# Design review: a minibinder for a DUF218 domain-containing protein

The target was a DUF218 domain-containing protein from Candidatus Nealsonbacteria, possibly a single domain of it. Its site was largely helical, with flanking loops, and the binder was a 65-residue helical miniprotein. All structures and binding changes here came from a computational model of the interface, and none was measured.

Target sequence: MLKKLKLLFECFFNWPFCCSIKPEGKVEDADVIIAPSFGQGKNDPGFSNVDIAGYIFIALMELKNLPLILQWEVESVYSSFLKGLEERPTLHTIKTHHQWWKYLDTYEMLSQAKQIMEQEGWSKPVLVAHSWHLWRAKRVLEKMGINPIIPSGLNIISFDSESTQWWTRNWLFWILREIPARLIHFKRGWI

Starting binder: MSEEKIRKLMAVLREAYKLAEEKGADAEKTLEEFFKVAKEIFKNPNDKDIVEKAKKKMEEYLEKA

Predicted structure:
Amino acid sequence: MLKKLKLLFECFFNWPFCCSIKPEGKVEDADVIIAPSFGQGKNDPGFSNVDIAGYIFIALMELKNLPLILQWEVESVYSSFLKGLEERPTLHTIKTHHQWWKYLDTYEMLSQAKQIMEQEGWSKPVLVAHSWHLWRAKRVLEKMGINPIIPSGLNIISFDSESTQWWTRNWLFWILREIPARLIHFKRGWI
Amino acid sequence: MSEEKIRKLMAVLREAYKLAEEKGADAEKTLEEFFKVAKEIFKNPNDKDIVEKAKKKMEEYLEKA
Repeated sequence: MLKKLKLLFECFFNWPFCCSIKPEGKVEDADVIIAPSFGQGKNDPGFSNVDIAGYIFIALMELKNLPLILQWEVESVYSSFLKGLEERPTLHTIKTHHQWWKYLDTYEMLSQAKQIMEQEGWSKPVLVAHSWHLWRAKRVLEKMGINPIIPSGLNIISFDSESTQWWTRNWLFWILREIPARLIHFKRGWI
Repeated sequence: MSEEKIRKLMAVLREAYKLAEEKGADAEKTLEEFFKVAKEIFKNPNDKDIVEKAKKKMEEYLEKA
């Protein structure tokens, strides 16, 4: 009963359709991995970003040498995985808004990722994001003319109850902030 | 590798990282150790004991940390 209620709630509050973006495309066709961050710890990247970095390493290991475009919280975890490697993948880190005083939002992060893709000649990214963040991230890329591959199993990326970003602590808090975030993105034409 | 094995390996990673932080061990070195453990184990991705082997190795590492 509780599982069914949670599923139904996720469906209705994950505009404009139910609870998850379905996997789409073949990971083998990708030429880059893009991973936005989710949350942040007080003195660490936070468990959600450990999960994102871990997913890339564990689930996408057969993708060998794919270049990475990582938001800095994910990158900070992923760099620990790389210290033992003789051959490291091409890695781009997105750290700040281009206007240093502004928050690095989803649109800004993905705009910088697009610029990097253009510079490098990449066209087909795998989008690795928290499953509740995925809809808006995917839509931003699509508005930019990029149709990302969506891998399976992204729902294993957890919320971090200790996150300093209160809206990333659980599904209910996420919904409270995601609604205005989608409205702002719609108004600005970003989705 | 199956989605269930991936989920269980992610749980091993999360548990190791959390324990390292709780006991004040070096979290970055714990992540490095997980990477080494996973690379060795991934040589046989169809091993049905892969998750248990990863868990045991990480527990042994953290006992010494």

Every swap was made in the binder, on the baseline, meaning the best design up to that point.

## Variant 1

The variant with p.Ile6Glu, p.Leu13Phe and p.Phe42Val was predicted to bind far less strongly. In the first helix, Ile6 had rested on target Ile58 and Ala59, and Leu13 on target Val50; in the second, Phe42 had covered target Ile58 and Met61. No reliable pose emerged, but a charge beside nonpolar side chains was one plausible cost.

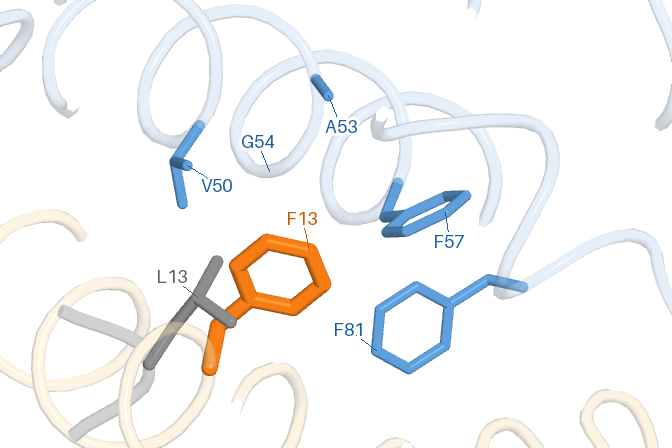
p.Leu13Phe near target Val50, Gly54 and Phe57, with the old side chain gray, the new one orange and target residues blue. Here and below, any dashes link polar atoms that lie close in one sampled model; the text counts only contacts that most of the models share.

## Variant 2

With p.Leu9Val, p.Arg14Lys and p.Phe35Lys, the target was predicted to be held more weakly. Leu9 had touched target Ile58, while Arg14 had made a salt bridge to target Asp51 and a hydrogen bond to the target's Ile156 backbone. The new pose was uncertain, though lysine seemed ill suited to replace Phe35 against the target's hydrophobic Phe57, Phe81 and Leu85.

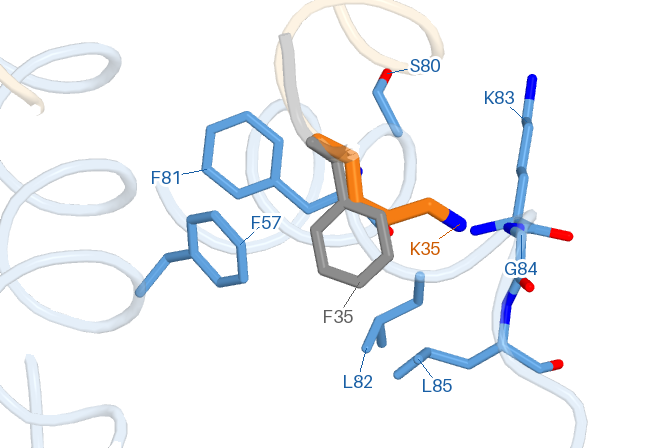
p.Phe35Lys laid onto the baseline pose, near target Phe57, Phe81 and Leu85.

## Variant 3

Placed in the baseline, p.Glu3His and p.Leu9Tyr shifted predicted binding unfavorably. Glu3 had only grazed target Ser152 and Gly153. With no dependable pose, crowding of target Ile58 by the bulkier Tyr9 remained a guess.

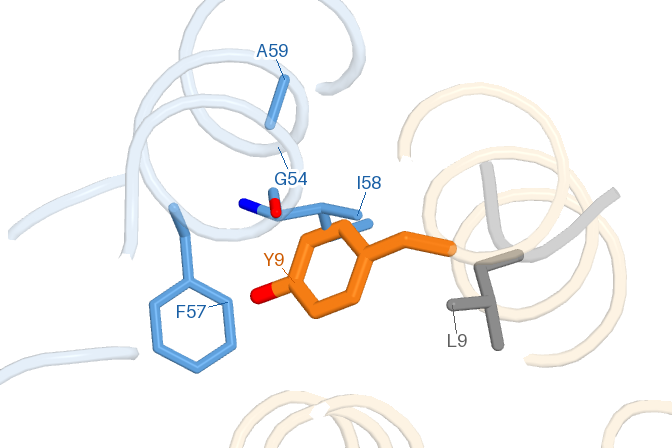
p.Leu9Tyr laid onto the baseline pose, near target Phe57 and Ile58.

## Variant 4

Between the baseline and the variant with p.Glu32Asp, p.Phe34Leu and p.Phe35Leu, the better predicted binder was the baseline. Glu32 had paired with target Lys83, and Phe34 had lain against target Ile58. The model could not place the variant with confidence, but removing neighboring rings may have thinned the second helix's hydrophobic face.

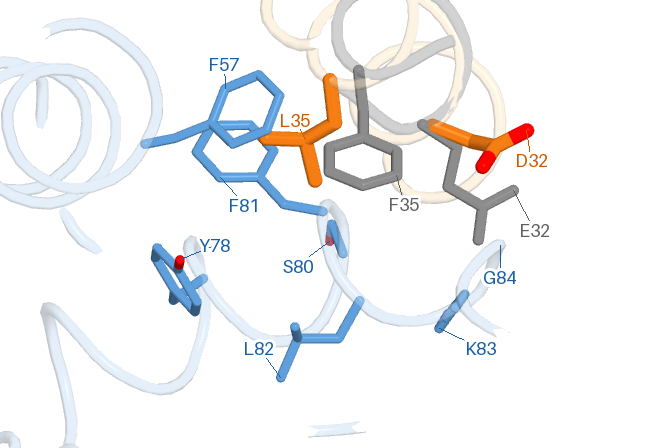
p.Phe35Leu and p.Glu32Asp laid onto the baseline pose, near target Phe57, Phe81 and Lys83.

## Variant 5

Against the target, p.Met10Leu and p.Glu32Lys made for a worse predicted binder. Met10 had spread across target Asp51, Gly54, Tyr55, Ile58 and Ile156, a surface that branched leucine might follow less well. Lys32 also reversed the charge facing target Lys83. The pose was unresolved, and neither swap could be blamed alone.

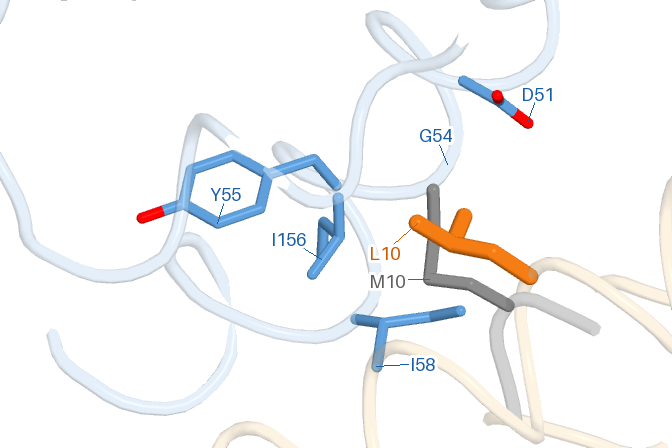
p.Met10Leu among target Asp51, Gly54, Tyr55, Ile58 and Ile156.

## Variant 6

Judged against the baseline, p.Met10Ala and p.Phe42Arg diminished computed binding. No trustworthy pose resulted. Alanine probably left most of Met10's space empty, while arginine put a charge where Phe42 had met target Ile58 and Met61.

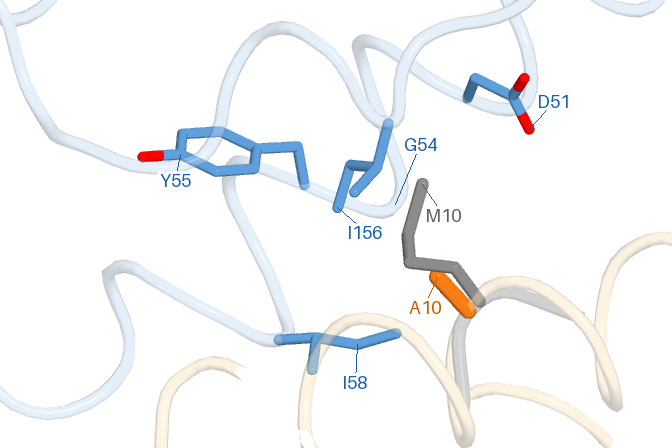
p.Met10Ala laid onto the baseline pose, near target Gly54, Ile58 and Ile156.

## Variant 7

The variant with p.Arg7Lys, p.Leu31Tyr and p.Phe35His was predicted to bind less strongly. Arg7 had leaned on target Ile156, and Leu31 on target Ser80 and Phe81. The pose stayed doubtful, but both new rings carried polar atoms, which may have been costly to bury near target Phe81.

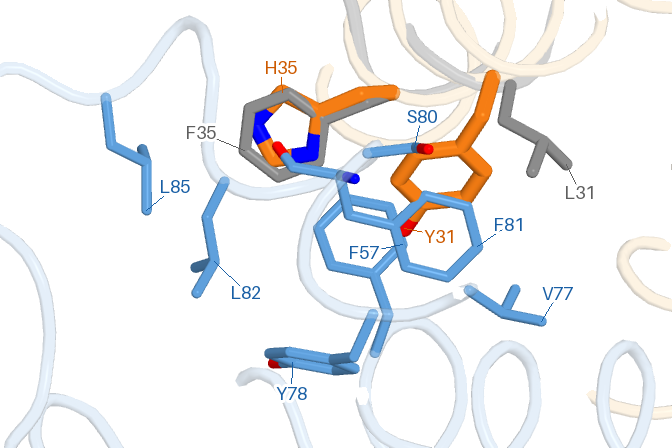
p.Leu31Tyr and p.Phe35His laid onto the baseline pose, near target Ser80, Phe81 and Leu85.

## Variant 8

Adopting p.Leu9Phe and p.Phe42Tyr was expected to weaken the hold on the target. Both original side chains had contacted target Ile58, and both replacements were larger. Without a credible pose, the contacts did not explain the loss.

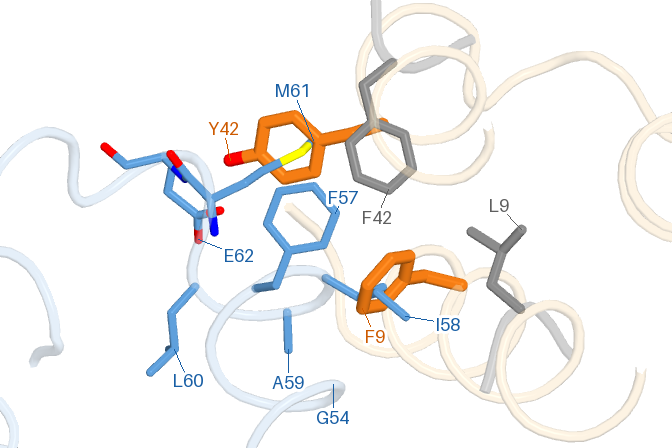
p.Phe42Tyr and p.Leu9Phe laid onto the baseline pose, near target Ile58 and Met61.

## Variant 9

Introducing p.Glu32Asp and p.Lys39Phe shifted predicted binding sharply for the worse. The shorter acid might have fallen short of target Lys83, and a rigid ring might have fitted target Leu85 less well than Lys39's flexible chain. No settled pose was available to check either idea.

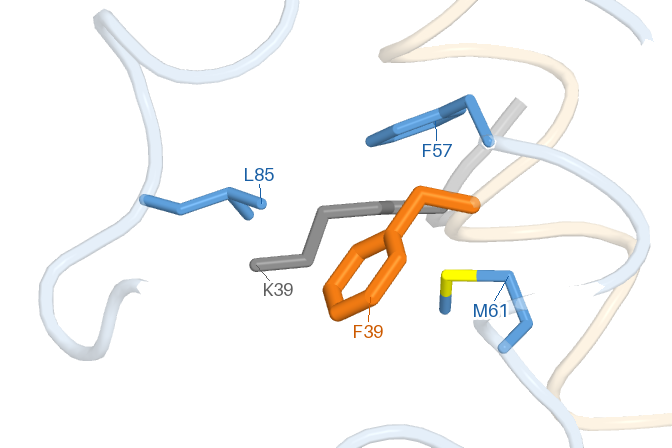
p.Lys39Phe near target Phe57, Met61 and Leu85.

## Variant 10

Of the baseline and the variant with p.Leu13Glu, p.Tyr17Phe and p.Glu28Asp, the baseline was by far the better predicted binder. Tyr17 had contacted target Phe47 and Val50, and Glu28 had paired with target Lys83. The pose was again uncertain; replacing Leu13 with a charge against target Val50 looked the likeliest penalty.

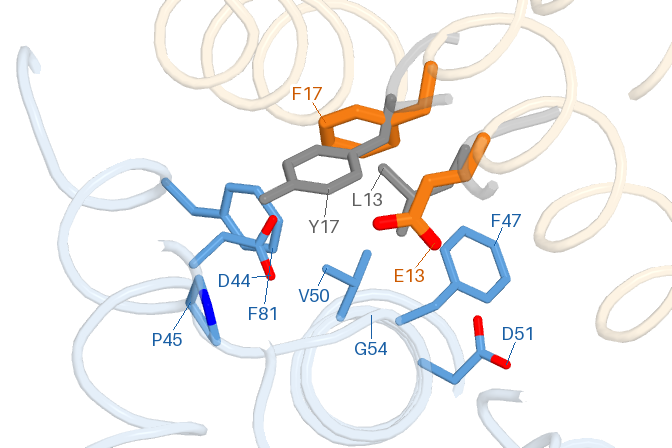
p.Leu13Glu and p.Tyr17Phe near target Phe47, Val50 and Phe81.

## Variant 11

Together, p.Lys18Phe, p.Leu31Phe and p.Ala54Val made for a better predicted binder, and all were carried forward. Lys18 had touched only target Phe47, whereas Phe18 also reached target Asp44 and Val50. Phe31 kept leucine's partners, target Ser80 and Phe81, and Val54, in the third helix, made no lasting target contact.

The first helix also resettled: Leu13 moved from target Val50 to Ile58, Tyr17 traded target Phe47 for Val77, and Arg14 gained target Val50 but lost its backbone hydrogen bond. Broader aromatic packing plausibly helped, though no swap was isolated.

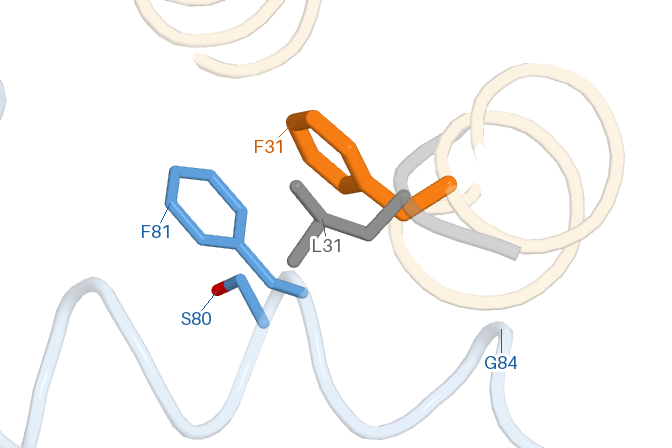
p.Leu31Phe near target Ser80, Phe81 and Gly84, with the old binder laid onto the new pose.

## Variant 12

Relative to the new baseline, p.Ile6Arg and p.Arg14His greatly diminished computed binding. Ile6 had sat on target Ala59, while Arg14 had lain along target Phe47 and Val50 and paired with target Asp51. No firm pose emerged, but histidine, shorter and mostly neutral, was unlikely to preserve that salt bridge.

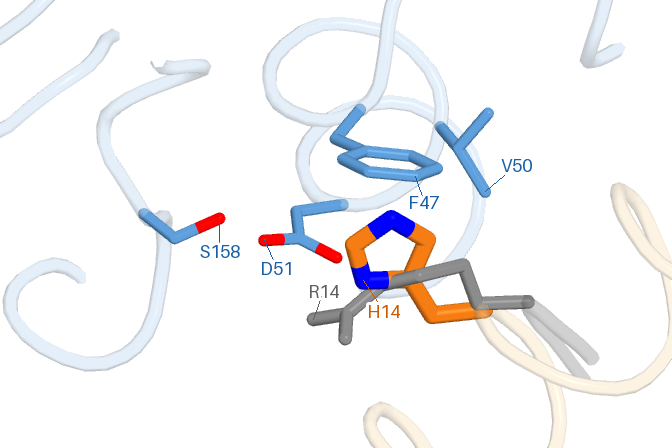
p.Arg14His near target Phe47, Val50 and Asp51.

## Variant 13

The variant with p.Glu28Asp and p.Glu32Tyr was predicted to bind less strongly. Asp28 kept the contact with target Lys83 and added a salt bridge, but Tyr32 only brushed target Gly84, on which Glu32 had rested. Target Ile58 lost the binder's Leu13 and gained its Phe34. The added charge pair apparently did not offset the altered packing.

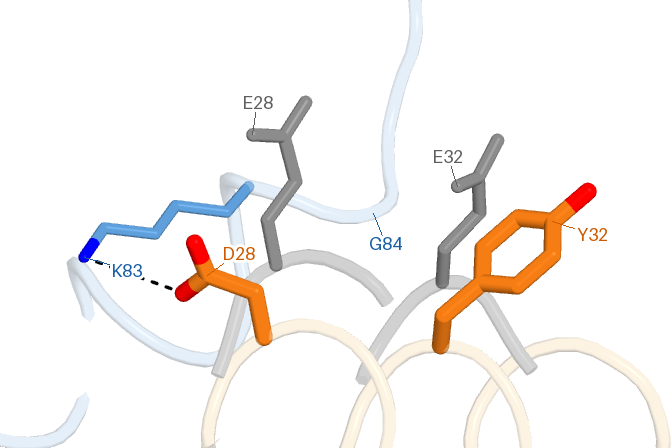
p.Glu28Asp and p.Glu32Tyr beside target Lys83 and Gly84.

## Variant 14

With p.Glu21Lys and p.Glu32Lys, the target was predicted to be held more tightly, and both swaps were kept. Glu21 had sat close to the like-charged target Asp44; Lys21 packed against it, presumably relieving repulsion. Lys32 retained the contact with target Gly84, while Arg14 added packing on target Asp51, and Phe34 on target Ile58.

Lys32 had also appeared in variant 5, but there it accompanied a Met10 swap and replaced a salt bridge that this baseline no longer had.

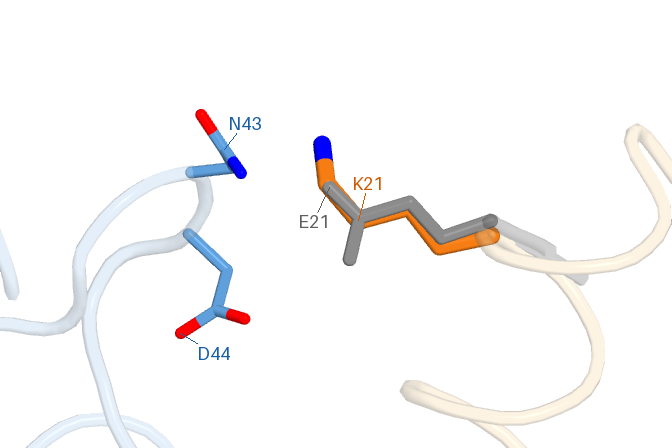
p.Glu21Lys beside target Asn43 and Asp44.

## Variant 15

Placed in that baseline, p.Phe34His and p.Phe35Tyr shifted predicted binding very unfavorably. Phe34 had covered target Phe57 and Ile58, but His34 held no stable contact. Tyr35 met target Phe57 in place of Met61 and Leu85. The binder's Met1 and Phe31 gained contacts, while Arg14, Lys32 and Phe42 lost some. More polar rings seemed to suit this hydrophobic patch poorly.

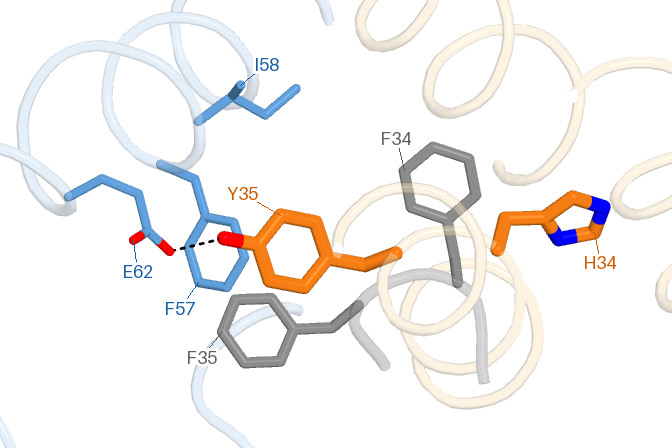
p.Phe35Tyr and p.Phe34His near target Phe57, Ile58 and Glu62, with the old binder laid onto the new pose.

## Variant 16

Set against the variant with p.Ile6Leu, p.Met10Val and p.Phe34His, the baseline was much the better predicted binder. Leu6 extended beyond target Ala59 to Tyr55, Ile58 and Ile156, and Glu3 gained a hydrogen bond to target Asn155. However, Val10 lost target Gly54, Tyr55 and Ile58, His34 again disengaged, and Phe35 left target Leu85. Gains at the edge apparently could not repay losses at the center.

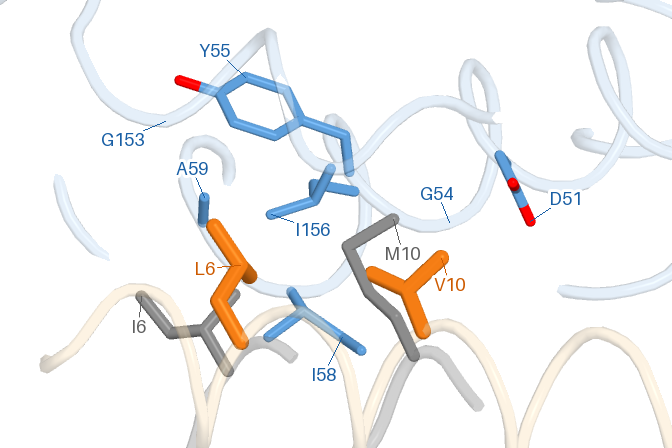
p.Met10Val and p.Ile6Leu near target Tyr55, Ile58 and Ile156.

## Variant 17

Against the target, p.Phe18Trp and p.Phe42Glu made for a far better predicted binder, and both were carried forward. Trp18 kept target Asp44, Phe47 and Val50 and added Gly46, suggesting that its larger ring covered this loop and helix more fully. Glu42 gave up Phe42's contacts with target Met61 and Glu62, so that ring was dispensable here, although the contacts showed no benefit from the acid.

Arg14 regained its hydrogen bond to the target's Ile156 backbone while leaving target Phe47 and Val50. Ala27 reached target Lys83, and Met10 lost target Tyr55. The credit could not be divided between the swaps.

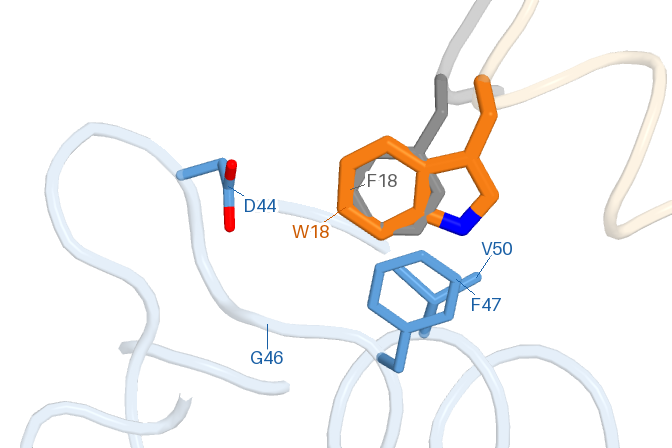
p.Phe18Trp against target Asp44, Gly46, Phe47 and Val50.

## Variant 18

Judged against the updated baseline, p.Met10Val, p.Phe35Tyr and p.Glu59Lys greatly diminished computed binding. Val10 lost target Asp51, and Tyr35 kept target Leu85 but lost Phe57 and Gly84. Position 59, in the binder's third helix, had no persistent target contact either way. Arg14's backbone hydrogen bond and Lys21's contact with target Asp44 also vanished, suggesting that the disturbance spread along the interface.

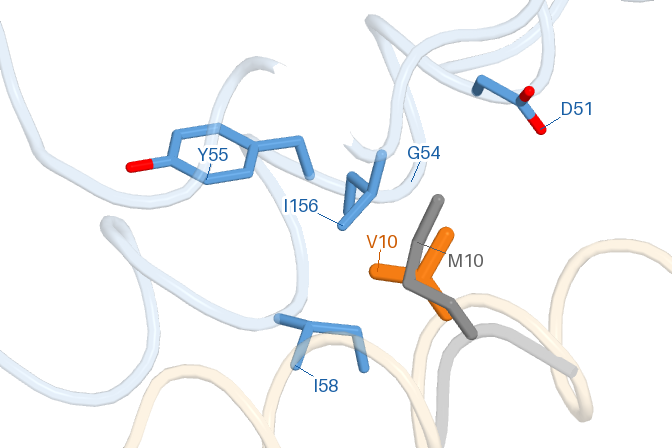
p.Met10Val near target Asp51, Gly54, Ile58 and Ile156.

## The final design

Variant 17 was the best overall, with a confidently modelled interface and far better predicted binding than the start. It carried p.Lys18Trp, p.Glu21Lys, p.Leu31Phe, p.Glu32Lys, p.Phe42Glu and p.Ala54Val.

Final binder: MSEEKIRKLMAVLREAYWLAKEKGADAEKTFKEFFKVAKEIEKNPNDKDIVEKVKKKMEEYLEKA

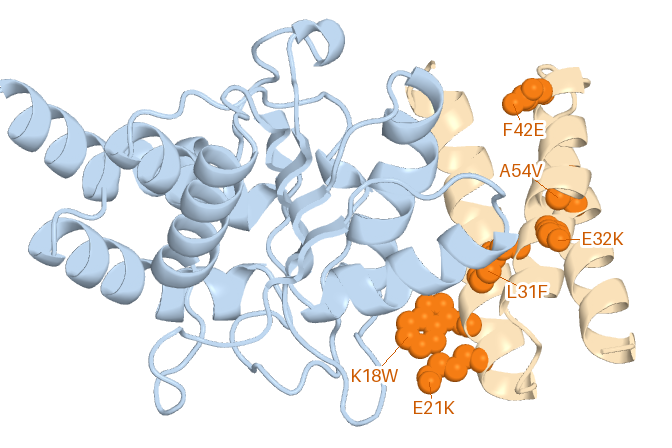
The final complex, with the target pale blue, the binder pale orange and side chains that differ from the start as orange spheres.

## What this target wants

The predictions favored a hydrophobic face across two helices, though swaps were always tested in groups. On the first helix, they favored flexible Met10 over target Gly54, Ile58 and Ile156, flanked by aliphatic Ile6, Leu9 and Leu13. Arg14 supplied the salt bridge to target Asp51 and the hydrogen bond to the target's Ile156 backbone. Tyr17 and a large aromatic at 18, best as tryptophan, surrounded target Val50, and lysine was preferred to glutamate at 21, beside target Asp44.

On the second helix, they favored phenylalanine at 31, 34 and 35, against target Phe81, Phe57 and Leu85. The final design needed neither a ring at 42 nor a salt bridge to target Lys83. The changes to avoid, as modelled, were shortening or branching Met10, replacing Arg14, resizing Leu9, putting charge at 6 or 13, and making the second helix's rings at 31, 34 and 35 more polar.